The nanobody covered a patch of RutF, an FMN reductase from Alphaproteobacteria, made up of an exposed β-strand, a short stretch of helix and a neighbouring loop. All structures and effects on binding described here were computed, and none was measured.

Target sequence: MAGGAPTHTLDLMDATTTELSTAQEFRDAMACIPMAVHVVATDGPSGRSGLTASAVASVTDTPPTLLVCVNHSSRSNAILKGNGVLTVNALRADQHTLAERFAGRAGGKDGDRFSEGGWTVLATGAPVLASGLCTFDCRIVEMVEVGTHTVMFAEVVAIRRGSPADGLVYKDRRYGVAPHQPE

Starting nanobody: QVQLVESGGGSVQAGGSLRLSCAASGRTFDIYSEAWFRQAPGKERENVAVIIVSDGSTYYAESVKGRFTISRDNAKNTVYLQMNSLKPEDTAVYYCAALVKITLGPGMVIYRFYWGQGTQVTVSS

CDR3 ran along the target strand, with binder V109 and Y111 making backbone hydrogen bonds to target E145 and M143. CDR2 lay against target P45 and S46, and the framework added contacts around target R139 and the helix. Each step was compared with the parent, meaning the best design up to that point.

## Step 1: L99Y

With L99Y, the complex was predicted to be far less stable. In CDR3, L99 had rested against target K81 and M143, whereas the tyrosine variant could not be placed reliably on the target. A larger, hydroxyl-bearing ring may have fitted poorly where leucine met these flexible side chains. The starting design remained the parent.

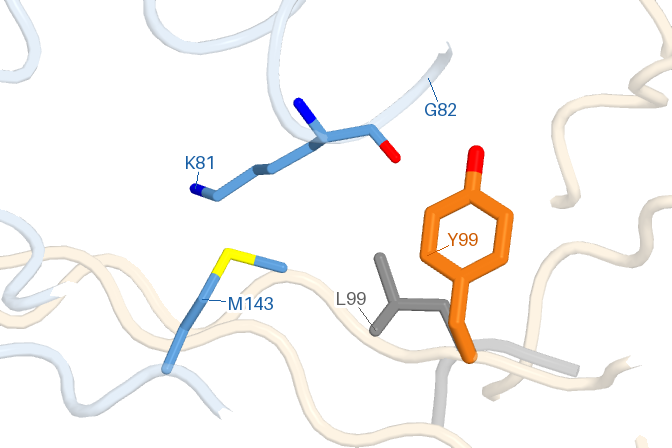
L99Y overlaid on the earlier pose near target K81, G82 and M143, with the old side chain gray, the new one orange and target residues blue. Throughout, dashed lines are the polar contacts of just the one model drawn; the discussion ignores those that don't recur across predictions.

## Step 2: G107R+R112W

The computed outcome for G107R+R112W, both in CDR3, was a large loss. Binder G107 had only grazed target E145, but R112 had formed a salt bridge with target E142. The variant had no dependable binding mode and was dropped. Tryptophan cannot supply that charge pair, although replacing a flexible glycine could also have hurt.

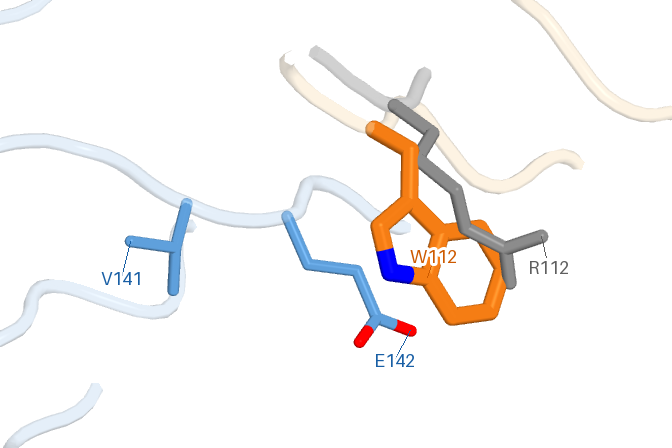
R112W beside target V141 and E142.

## Step 3: Y32Q+V109I

Carrying Y32Q+V109I, the binder was expected to attach far less firmly. Y32 in CDR1 had brushed target K81, while V109 in CDR3 had leaned on target E145 and paired with its backbone. The variant's placement was uncertain, so the contacts could not show which substitution mattered. The pair was discarded.

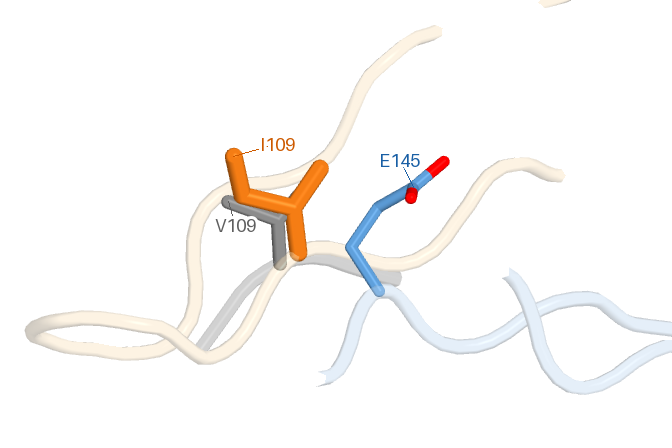
V109I next to target E145.

## Step 4: G105P

Once the binder acquired G105P, the modelled complex was more stable. Neither residue at this CDR3 position made a persistent target contact, so contacts did not explain the gain. Proline restricts the backbone far more than glycine and may have steadied the loop in a useful shape. This variant became the parent.

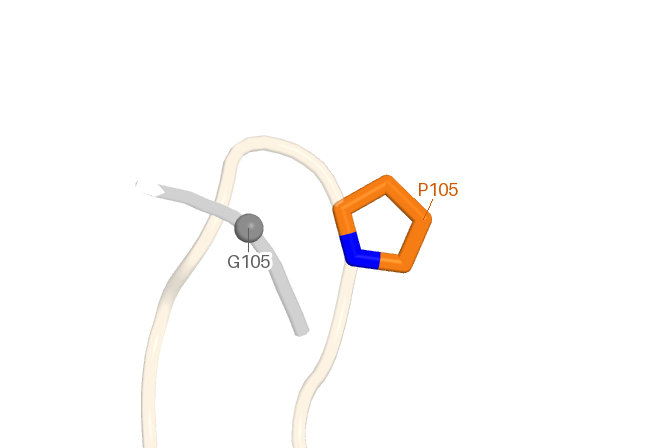
G105P, with no target residue near enough to draw.

## Step 5: V100L

Against the new parent, V100L came out as a large predicted loss. V100 in CDR3 had no lasting contact with the target, yet the leucine variant lacked a well-defined bound position. An indirect effect on loop shape was one possible cause. Valine stayed.

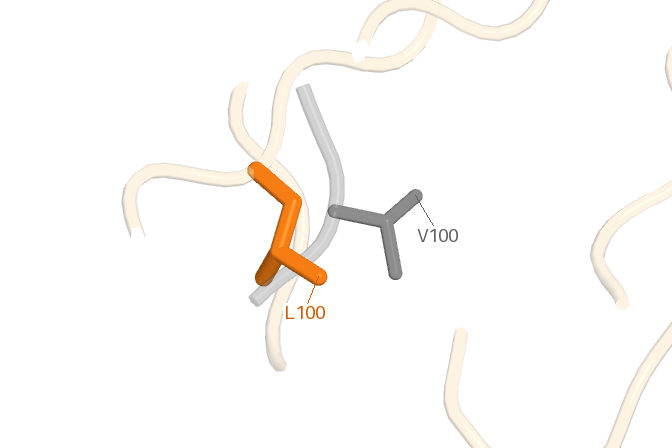
V100L overlaid on the earlier pose, with no target residue within drawing range.

## Step 6: I110N+Y111R

With I110N+Y111R in CDR3, the binder was predicted to hold much less firmly. Binder I110 had touched target E142, and Y111 had lain against target M143 and E145 while hydrogen bonding to the M143 backbone. No convincing complex emerged. Losing nonpolar and aromatic surface along the strand was a plausible reason, though the two effects could not be separated. Neither substitution was kept.

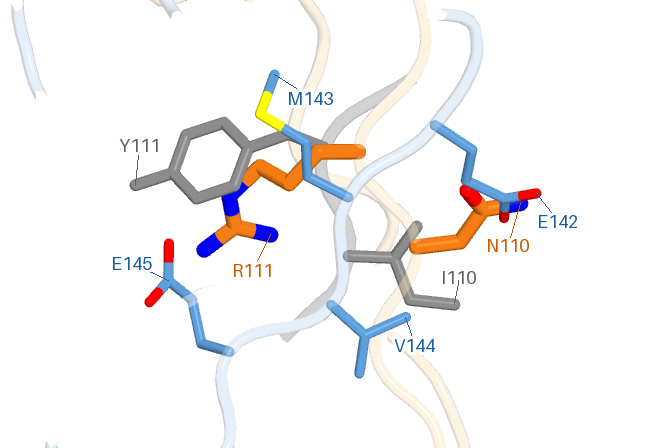
I110N+Y111R overlaid on the earlier pose along target E142, M143, V144 and E145.

## Step 7: V50L+F113I

Introducing V50L+F113I made the computed complex far less stable. V50 in CDR2 had contacted target P45. F113 in CDR3 had covered target G84, I140 and V141, with a backbone hydrogen bond to V141. The variant could not be positioned with confidence and was set aside. Both replacements were hydrophobic, which suggested that shape mattered at one or both sites.

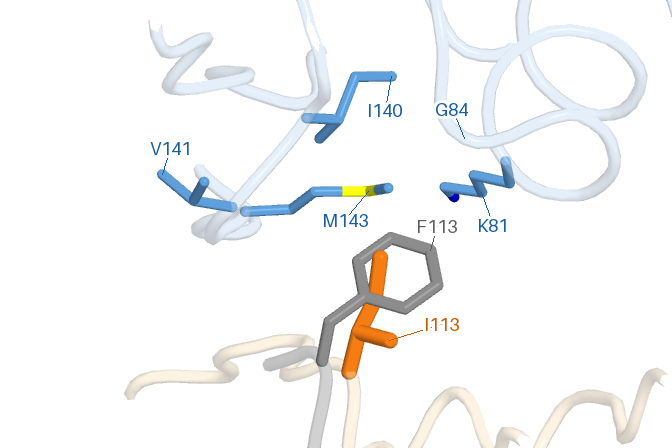
F113I among target K81, G84, I140, V141 and M143.

## Step 8: Y59S+V109I

Relative to the parent, Y59S+V109I was a predicted gain. In CDR2, Y59 had reached target P45 and S46, while serine contacted only P45. Binder I109 kept valine's backbone bond and packing with target E145. No added contact accounted for the gain, but isoleucine was evidently tolerable here, casting some suspicion on Y32Q in step 3, albeit in a different background. Y59S+V109I was carried forward.

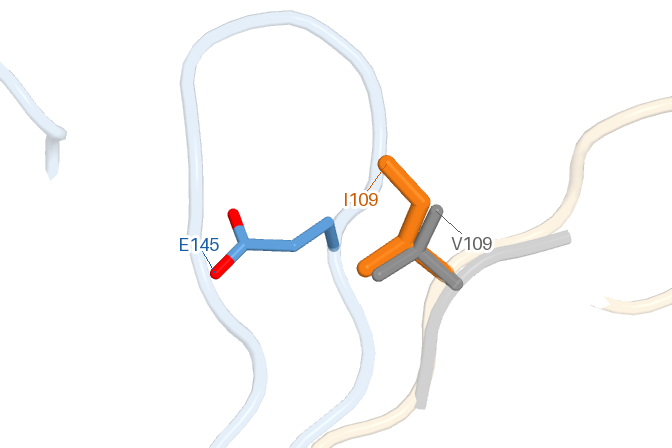
V109I alongside target E145.

## Step 9: Y111E

Bearing Y111E, the binder was expected to grip far less firmly. This CDR3 tyrosine had spanned target K81, M143 and E145 and paired with the M143 backbone, whereas the variant found no trustworthy placement. Glutamate removed the ring and would put negative charge near target E145. Arginine had also accompanied a loss here, so the missing ring was a plausible common factor. The parent was unchanged.

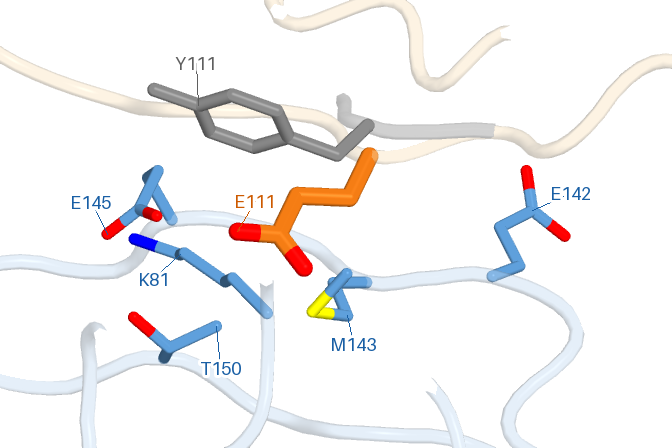
Y111E overlaid on the earlier pose near target K81, E142, M143, E145 and T150.

## Step 10: S59G+I109V

With S59G+I109V, the complex was predicted to be more stable. Binder G59 only skimmed target P45, and the restored V109 kept the same interactions with target E145. Elsewhere, binder Y32 now settled against target K81.

This design became the parent. It differed from the step 4 design only by Y59G, so the net gain over steps 8 and 10 belonged to position 59. Removing the side chain may have let CDR2 sit more comfortably beside the target loop.

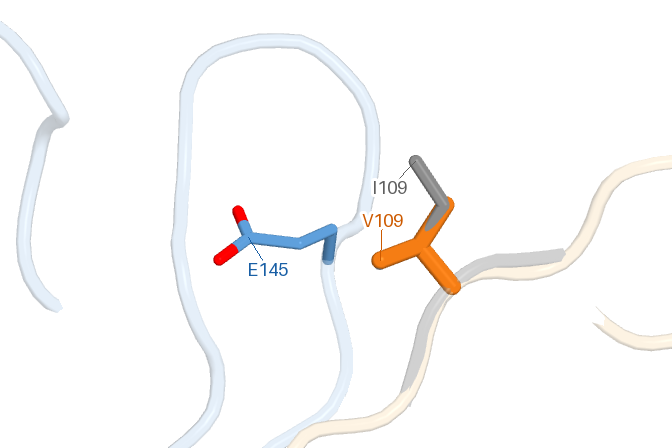
I109V beside target E145.

## Step 11: L99I

The modelled result for L99I was a large loss against the parent. Binder L99 had again sat against target K81 and M143, and its isomer left the binding mode unresolved. Isoleucine branches closer to the backbone, so this result and L99Y together suggested a need for leucine's particular shape. Leucine was retained.

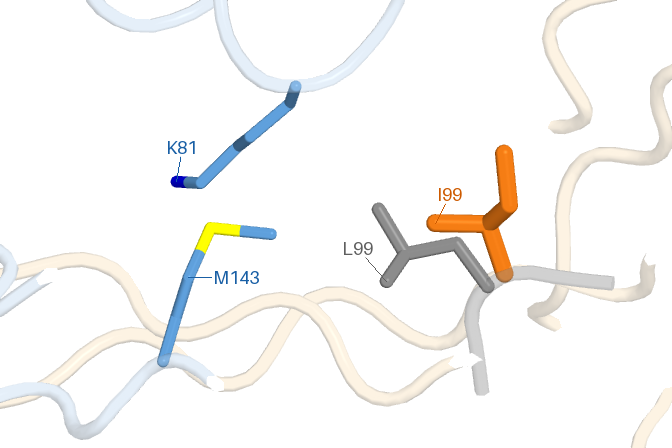
L99I overlaid on the earlier pose by target K81 and M143.

## Step 12: R112Q

Carrying R112Q, the binder was predicted to attach far less firmly. The salt bridge to target E142 vanished, glutamine made only glancing contact with target V141, and binder F113 lost its packing on that valine. The charge pair therefore seemed to help seat the neighbouring part of CDR3 as well. Arginine stayed.

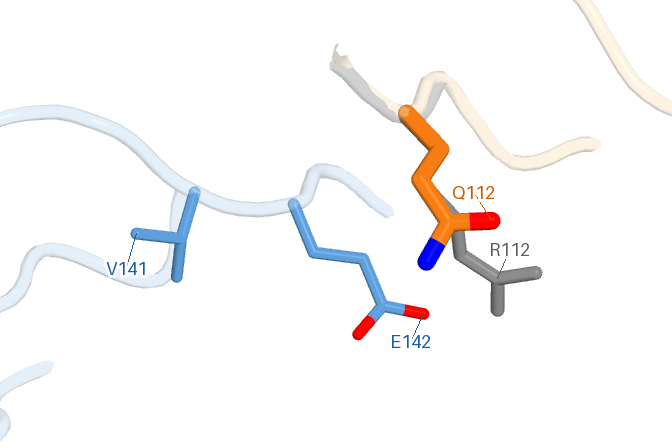
R112Q near target V141 and E142.

## Step 13: I110D

After I110D, the computed complex was much less stable. In this parent, binder I110 had rested on target V144. Aspartate instead lay against the like-charged target E142. Repulsion and lost hydrophobic contact probably outweighed the extra packing that binder R112 gained on E142. The substitution was dropped.

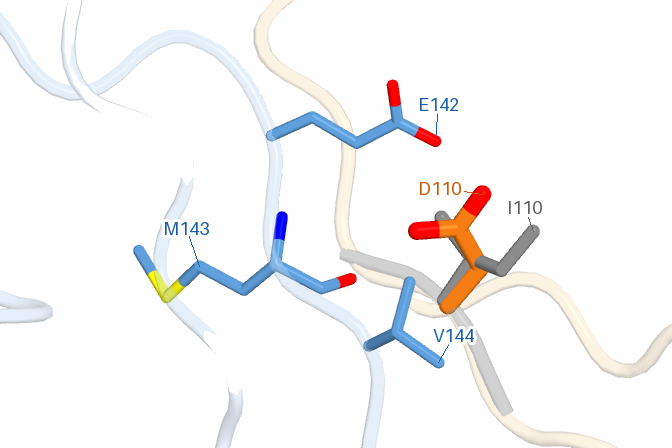
I110D beside target E142, M143 and V144.

## Step 14: M108F+R112N

Compared with the parent, M108F+R112N in CDR3 was a large predicted loss. Phenylalanine made fuller contact with target V144 than methionine had. However, asparagine merely grazed target V141 and E142, the salt bridge was gone, and binder F113 again lost its packing on V141. The resemblance to R112Q pointed toward position 112, although M108F was never tested alone. Neither was kept.

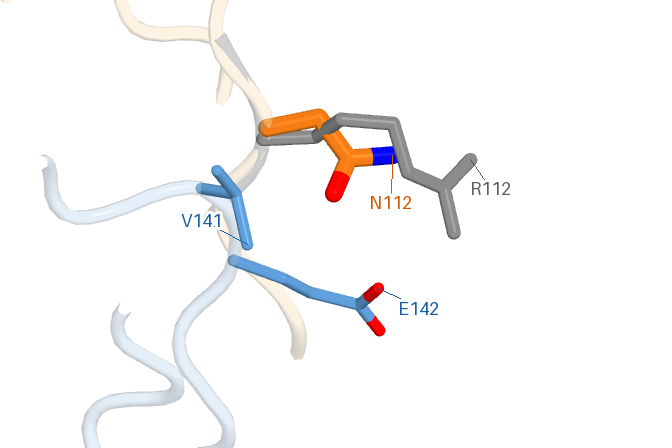
R112N next to target V141 and E142.

## Step 15: V50F+F113M

With V50F+F113M, the binder was expected to hold far less firmly. Binder V50 had fitted against target P45 and G82, and binder F113 against target G84, I140 and V141. The variant gave no reliable bound arrangement and was discarded. As in step 7, position 50 grew while position 113 lost its ring, so crowding, lost aromatic packing or both could have been responsible.

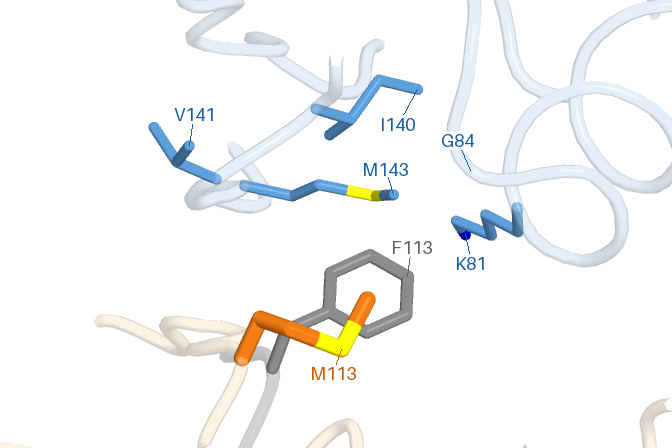
F113M among target K81, G84, I140, V141 and M143.

## The resulting design and its interface

The best design came from step 10 and carried Y59G+G105P. Its predicted binding was far better than that of the start, and its interface was modelled with confidence.

Final nanobody: QVQLVESGGGSVQAGGSLRLSCAASGRTFDIYSEAWFRQAPGKERENVAVIIVSDGSTGYAESVKGRFTISRDNAKNTVYLQMNSLKPEDTAVYYCAALVKITLPPGMVIYRFYWGQGTQVTVSS

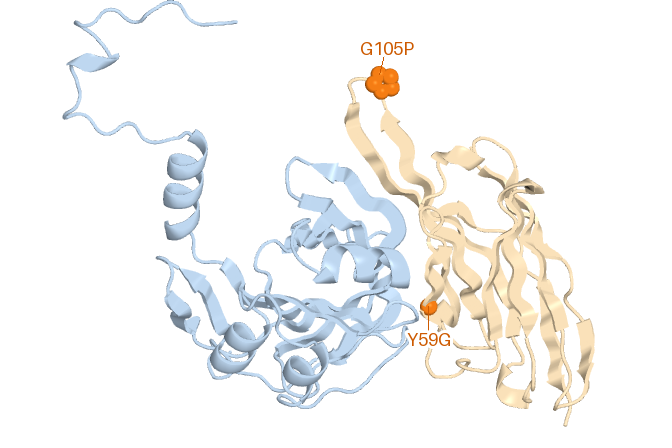
The whole final complex, with the target pale blue, the binder pale orange and side chains that differ from the start as orange spheres.

The predictions favored a CDR3 paired with the target strand through the backbones of binder residues 109 and 111. On the binder, they preferred leucine at 99 and tyrosine at 111 against target K81 and M143, a nonpolar residue at 110 over target V144, and arginine at 112 opposite target E142. Valine or isoleucine could serve at 109. Binder V50 and F113 were best left alone, though they were only changed together.

Around that core, binder Y32 met target K81, and the framework supplied contacts that were never varied. Binder E44 and W115 engaged target R139, while binder N47 and Y60 hydrogen bonded to the backbone of the target's helix and loop, respectively.

The computed gains favored glycine at binder position 59 and proline at 105, neither of which made much contact itself. The changes to avoid were neutralizing binder R112, placing acidic residues at 110 or 111 beside the target's glutamates, and reshaping binder L99 or V100, where even conservative swaps brought large predicted losses.